Student: The target is ribosome-binding factor A from Bradymonadales: MAHSKRGYKRSTRVAQQLHEVIAMLLLSDVDDPRVQKVQVISVEVSPDLTNAKIFYVMLDQREADPKTQAGLERIEGYLKHEIGKQLDLRYMPHLTFIYDESVERGRHMDELLSNLDIPEEDV

The starting binder is: SEQAAENFQLILKQLIKQTFKVWKKKIKDPKKRKLLKERFVEYRKKVGSDEYLQMLIETPEEQYPQVIEDVKKELRKIIREVKNA

Structure prediction before any mutation:
Amino acid sequence: MAHSKRGYKRSTRVAQQLHEVIAMLLLSDVDDPRVQKVQVISVEVSPDLTNAKIFYVMLDQREADPKTQAGLERIEGYLKHEIGKQLDLRYMPHLTFIYDESVERGRHMDELLSNLDIPEEDV
Amino acid sequence: SEQAAENFQLILKQLIKQTFKVWKKKIKDPKKRKLLKERFVEYRKKVGSDEYLQMLIETPEEQYPQVIEDVKKELRKIIREVKNA
């Protein structure tokens, strides 16, 4: 059978663009406290470009949280609006937020997170 | 390992995000808030890049606490520069 190329597919390109924009918006523009710990791991876009699966984790938790899921779903409209301003998509895919249960977290990662303090200005 | 480096990169991104969220509330001048956003977005892109991930893969995990301190130092520098702009 033909070997898979390292070429681009439209769905892969859209997925990369969505990932960058969504991660940026979650950093800079979204203030909902329910989603502050969300980190987007990957984005998968359906071949027909109608659905985007946004895989995420929360670094302070090892399991899905219904409140975080509700927060993400609440901001979907805002995210679509901002994506439409930054990306020239023919079709705006529906965004489905999926907690990524496959991400492994070791004790070392938990220790680093528990001691994370926010930089303060020098006095 | 590559998995440890990927997980650590997520921690660094979280540190940058949380620091931004705290400091955007502390800086009242709208012009300085815009600059803060621009500088944090730029730095987050650097730390989240594939080039940066490759550096983390090559970094011994026992040095990760020092990498955290280096990121904090850079964030303090950005904050100071924004405040003094």
């Amino acid at each position: 059978m033909a070997h898979s190329k390292r070429g681009y597919k439209r769905s892969t390109r859209v997925a990369q663009q969505l990932h960058e924009v969504i991660a940026m918006l979650l950093l800079s523009d979204v203030d909902d406290p329910r989603v502050q710990k969300v980190q987007v791991i990957s984005v998968e876009v359906s071949p027909d470009l109608t659905n985007a699966k946004i895989f995420y984790v929360m670094l302070d938790q090892r399991e899905a949280d219904p409140k975080t899921q509700a927060g993400l779903e609440r901001i979907e409209g805002y995210l679509k609006h901002e994506i439409g301003k930054q990306l020239d998509l023919r079709y705006m895919p529906h965004l489905t937020f999926i907690y990524d249960e496959s991400v492994e977290r070791g004790r070392h990662m938990d220790e680093l997170l528990s001691n994370l303090d926010i930089p303060e200005e020098d006095v | 390992s590559e998995q440890a480096a990927e997980n650590f990169q997520l921690i660094l991104k979280q540190l940058i995000k949380q620091t931004f969220k705290v400091w955007k509330k502390k800086i009242k001048d709208p012009k300085k808030r815009k600059l803060l956003k621009e500088r944090f977005v730029e730095y987050r892109k650097k730390v989240g890049s594939d080039e940066y991930l490759q550096m983390l893969i090559e970094t011994p995990e026992e040095q990760y606490p020092q990498v955290i301190e280096d990121v904090k130092k850079e964030l303090r520098k950005i904050i100071r520069e924004v405040k003094n702009a």

Tutor: Every structure and binding outcome discussed here is a computed prediction, not a measurement.

Student: What does the binder edit L75→R do to the predicted strength of the complex?

Tutor: It strengthens it in the prediction, so this candidate becomes the parent, the design that edits build on. In binder helix 4, leucine rests against target P119, whereas arginine has no steady partner. The binder shifts, bringing its Q3, F8 and L10 against target H108, L116 and M109 while giving up some other contacts. The benefit may therefore be indirect.

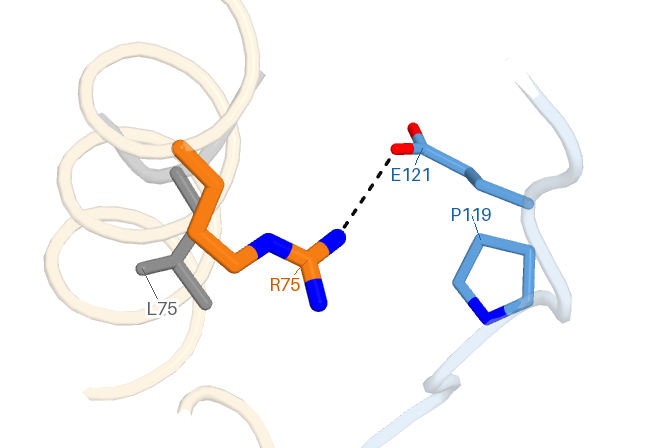
L75→R near target P119 and E121, with the old side chain gray, the new one orange and target residues blue. In every panel, a dashed line is a polar contact in that particular model; the description keeps to bonds found in a majority of the models.

Student: Is K24→H with R76→N an improvement over the parent?

Tutor: No, it's predicted to be a large step backward, with no reliable placement on the target. K24, in binder helix 1, forms a salt bridge with target D31, while R76 in helix 4 has no steady contact. Histidine is shorter and mostly uncharged, so losing that bridge is a plausible cause, though the edits aren't separated.

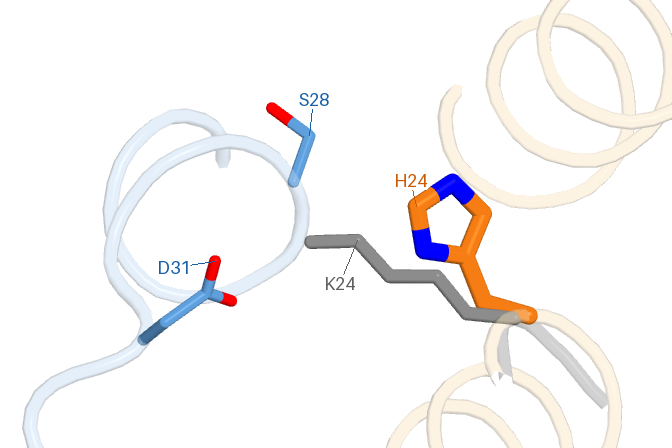
K24→H laid onto the parent's pose, beside target S28 and D31.

Student: Are N7→L and I11→Y together expected to enhance or reduce affinity?

Tutor: They're expected to reduce it sharply, and the binding pose becomes uncertain. In the parent's helix 1, N7 hydrogen-bonds to the backbone of target R105, and I11 nestles against target M109, L112 and L113. Leucine's side chain cannot make that bond, and tyrosine may crowd the hydrophobic patch. Either could be responsible.

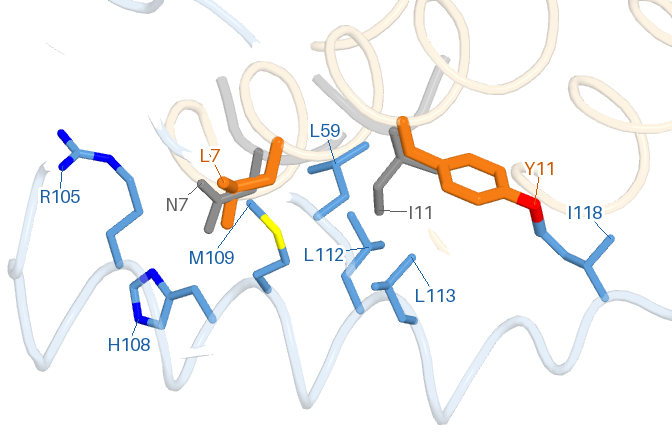
N7→L and I11→Y with target R105, M109, L112 and L113.

Student: Is F20→Y with R75→V likely to strengthen binding?

Tutor: No, the prediction is weaker binding. Either ring at position 20 in helix 1 meets target L27, and valine gains a contact with target I118 that arginine lacks. But the binder shifts, losing the contacts its Q3, F8 and L10 gained with L75→R. Removing the arginine may undo that arrangement, although tyrosine's added hydroxyl could also matter.

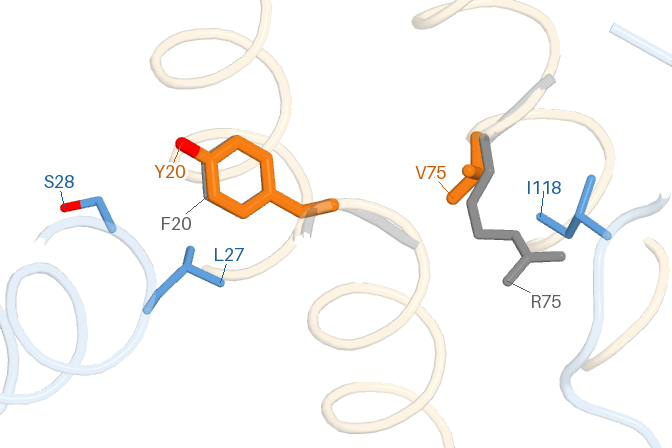
F20→Y and R75→V near target L27, S28 and I118, with the parent laid onto the new pose.

Student: What do K21→L and K24→R do to the strength of the complex?

Tutor: They weaken the modelled complex greatly, leaving no dependable pose. K21, in binder helix 1, hydrogen-bonds to the backbone of target L27 and V30, and joins binder K24 in pairing with target D31. Arginine keeps the charge at 24, but leucine offers neither charge nor side-chain hydrogen bonds. That makes K21→L the likelier culprit, without proving it.

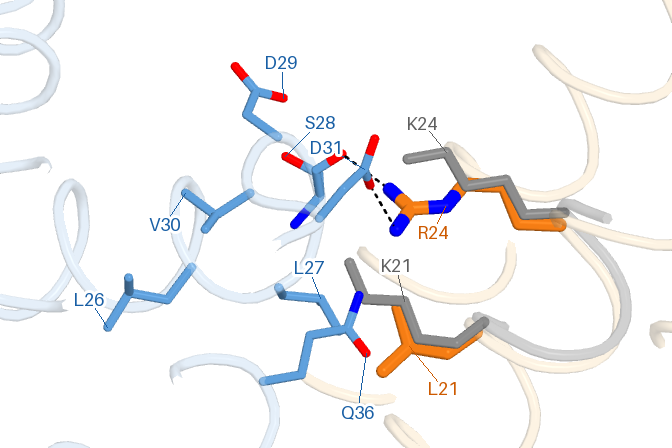
K21→L and K24→R with target L27, V30 and D31.

Student: Is the L10→I candidate an improvement over the parent?

Tutor: No, it's a large predicted setback. The leucine, in helix 1, lies against target I41, L59 and M109, where a strand, a loop and a helix meet. With isoleucine, no convincing complex emerges. The two are equally large, so branching closer to the backbone may spoil the fit or destabilize the helix.

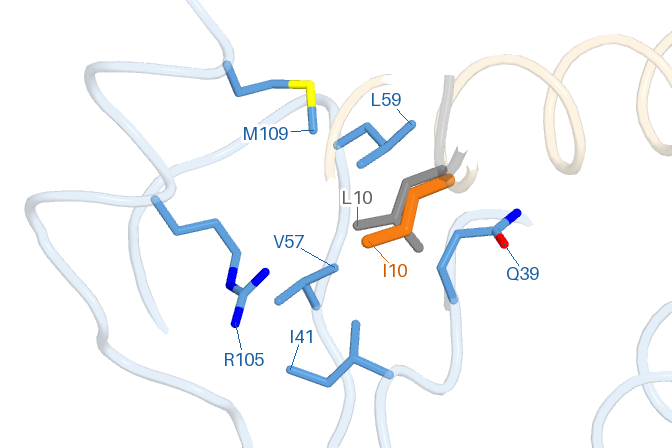
L10→I laid onto the parent's pose, among target I41, L59 and M109.

Student: Is V41→W expected to enhance or reduce affinity?

Tutor: It's expected to enhance it, and this candidate becomes the parent. Valine, in binder helix 2, only grazes target M24, L27 and S28. Tryptophan spreads across E20, A23, M24 and L27 on that target helix, probably burying surface that valine cannot reach. Binder I11 also picks up target I118.

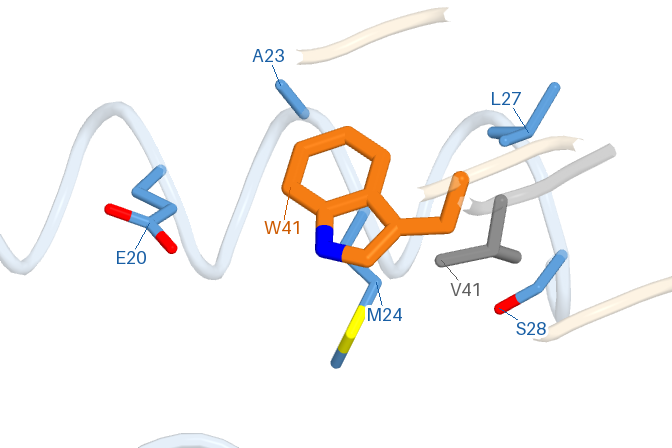
V41→W with target E20, A23, M24 and L27.

Student: Is W23→Y likely to strengthen binding?

Tutor: No, it's predicted to be about neutral, so the parent stays. The tryptophan, in helix 1, touches target V123 and hydrogen-bonds to its backbone. Tyrosine keeps the touch without the bond, and binder I11 loses target I118. Apparently neither lost contact matters much.

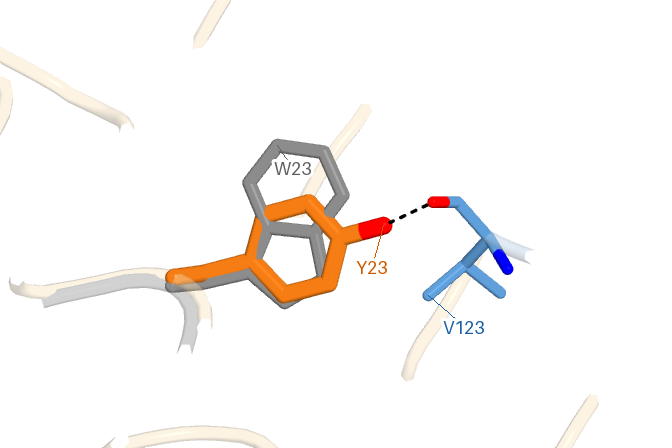
W23→Y beside target V123.

Student: What does K13→N do to the strength of the complex?

Tutor: It weakens it, by prediction. Both side chains merely brush target Q39 from helix 1, so direct contacts don't explain this. Nearby, binder K17 trades a backbone hydrogen bond at target V38 for one at L26, while binder K21 loses its bond to target L26 and its packing against L27. Disturbing those neighbors may be the cost.

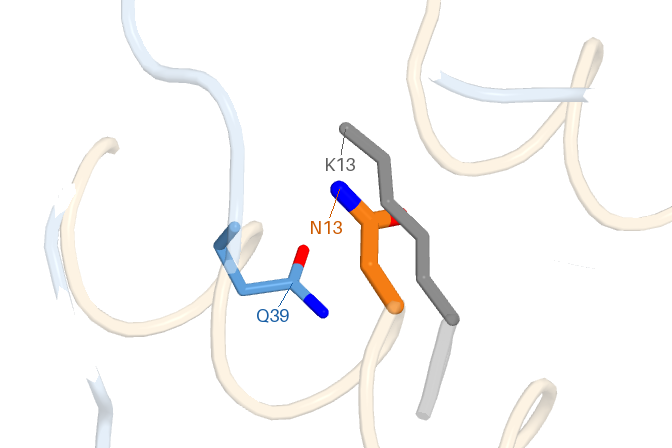
K13→N beside target Q39.

Student: Is N7→K an improvement over the parent?

Tutor: No, it's computed to be far worse. Lysine keeps contact with target M109 and reaches L59, but gives up asparagine's hydrogen bond to the target's R105 backbone. Binder Q3 also loses target R105 and H108, and binder F8 loses target L116. A long, charged side chain seems to unseat this end of helix 1.

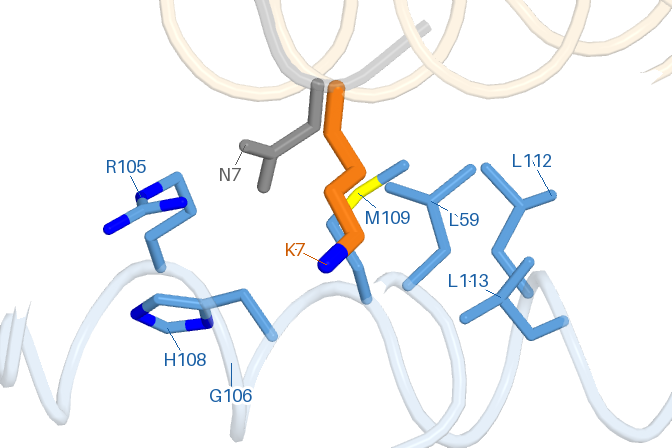
N7→K with target L59, R105, H108 and M109.

Student: Are N7→Q and W41→N expected to enhance or reduce affinity?

Tutor: They're expected to reduce it greatly, and the binder has no trustworthy placement. Glutamine keeps the amide, but its extra length may misalign the bond to target R105. Asparagine at 41 is small and polar, unlikely to cover target A23, M24 and L27 as tryptophan does. The blame can't be divided between them.

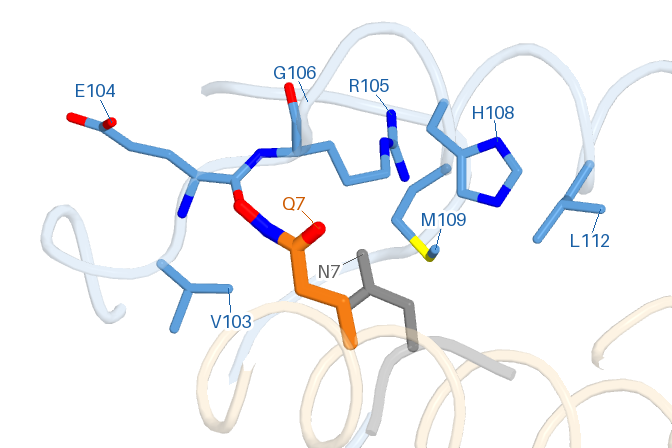
N7→Q with target R105, H108 and M109.

Student: Is L15→M likely to strengthen binding?

Tutor: No, predicted binding is about the same, and leucine stays. Both residues only skim target I118 from helix 1, so exchanging one hydrophobic side chain for another plausibly changes little.

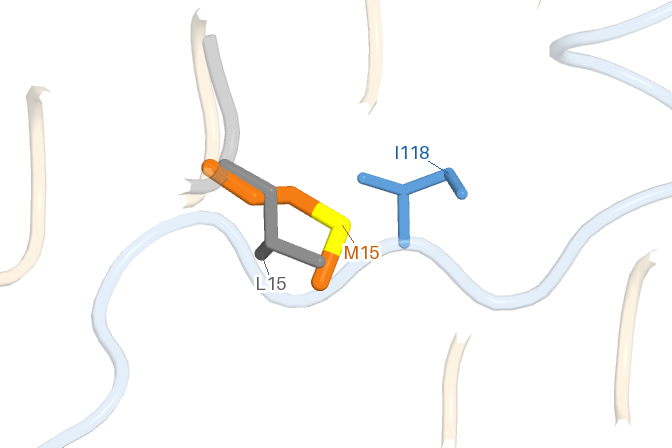
L15→M beside target I118.

Student: What does I11→V do to the strength of the complex?

Tutor: Nothing notable in the prediction, so the parent keeps isoleucine. Valine, shorter by one carbon, holds on to target M109 but no longer reaches L112, L113 or I118. Those contacts seem dispensable here, a reminder that touching more of the target needn't mean tighter predicted binding.

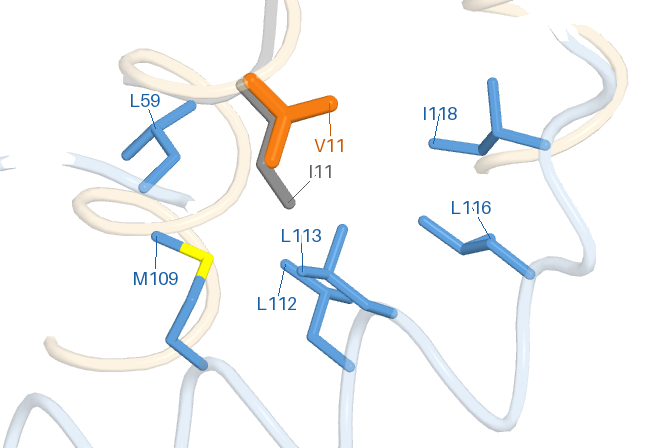
I11→V with target M109, L112, L113 and I118.

Student: Is K21→G an improvement over the parent?

Tutor: No, it's a predicted step backward. Lysine hydrogen-bonds to the backbone of target L26, L27 and V30 and forms a salt bridge with D31. Glycine makes no lasting contact. A positive charge probably suits this spot, where backbone carbonyls at the end of a target helix lie beside an acidic residue.

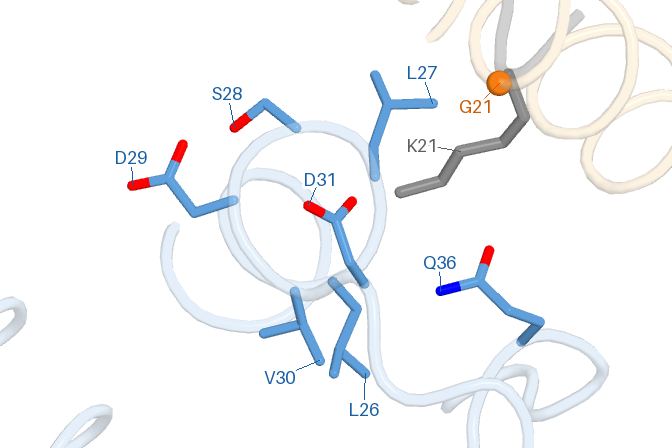
K21→G with target L26, L27, V30 and D31.

Student: Is K21→E expected to enhance or reduce affinity?

Tutor: It's expected to reduce it severely, and no clear pose remains. Glutamate cannot donate lysine's hydrogen bonds, and it would bring negative charge toward those carbonyls and target D31. Repulsion could explain why it fares worse than simply removing the side chain.

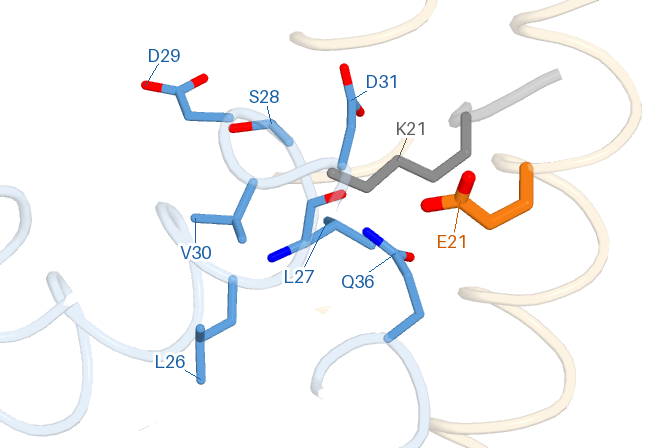
K21→E with target L26, L27, V30 and D31.

Student: Is K17→R with R76→L likely to strengthen binding?

Tutor: Yes, that's the prediction, and both edits are kept. In helix 1, arginine preserves lysine's hydrogen bonds to the backbone of target Q36 and V38, and leans on target L26 and L27 instead of L27 and Q36. In helix 4, leucine meets target V123, where arginine has no steady partner. Either change in packing could help, and neither is tested alone.

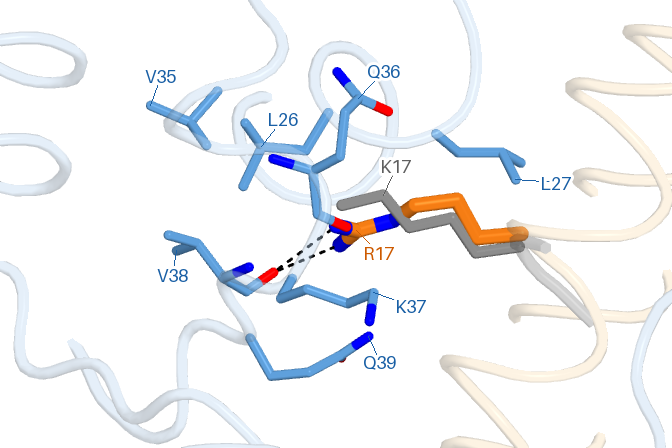
K17→R with target L26, L27, Q36 and V38.

Student: Which design comes out best overall?

Tutor: The candidate carrying L75→R, V41→W, K17→R and R76→L. It has a confidently modelled interface and is predicted to bind far better than the start: SEQAAENFQLILKQLIRQTFKVWKKKIKDPKKRKLLKERFWEYRKKVGSDEYLQMLIETPEEQYPQVIEDVKKERLKIIREVKNA

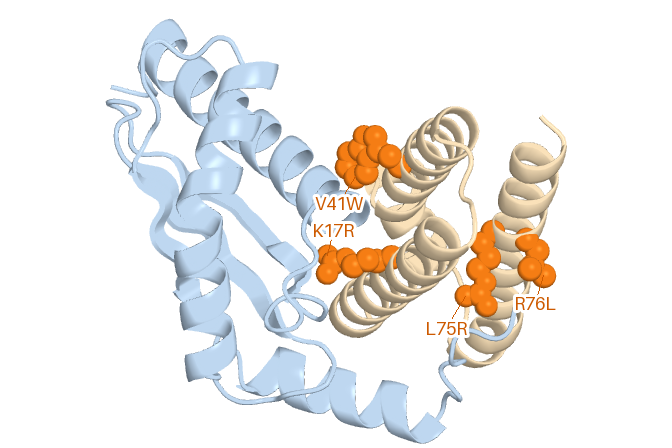
The whole final complex, with the target pale blue, the binder pale orange and side chains that differ from the start as orange spheres.

Student: So what does this target want from a binder?

Tutor: The predictions favor a helix 1 that offers hydrogen bonds to the target's backbone: a short amide at 7 for target R105, a long basic side chain at 17 for target Q36 and V38, and lysine at 21 for target L26, L27 and V30. Binder K21 and K24 also complement the charge of target D31.

For packing, they favor leucine at binder position 10, a modest hydrophobic residue such as isoleucine or valine at 11, and tryptophan at 41 in helix 2. In the best design, helix 4 holds the target's tail, with binder R75 now pairing with target D122 and binder L76 against target V123.

Binder positions 15 and 23 tolerate the conservative swaps tried. The predictions argue against removing or reversing the charge at 21, lysine at 7, isoleucine at 10, and asparagine at 13, even though that position hardly meets the target.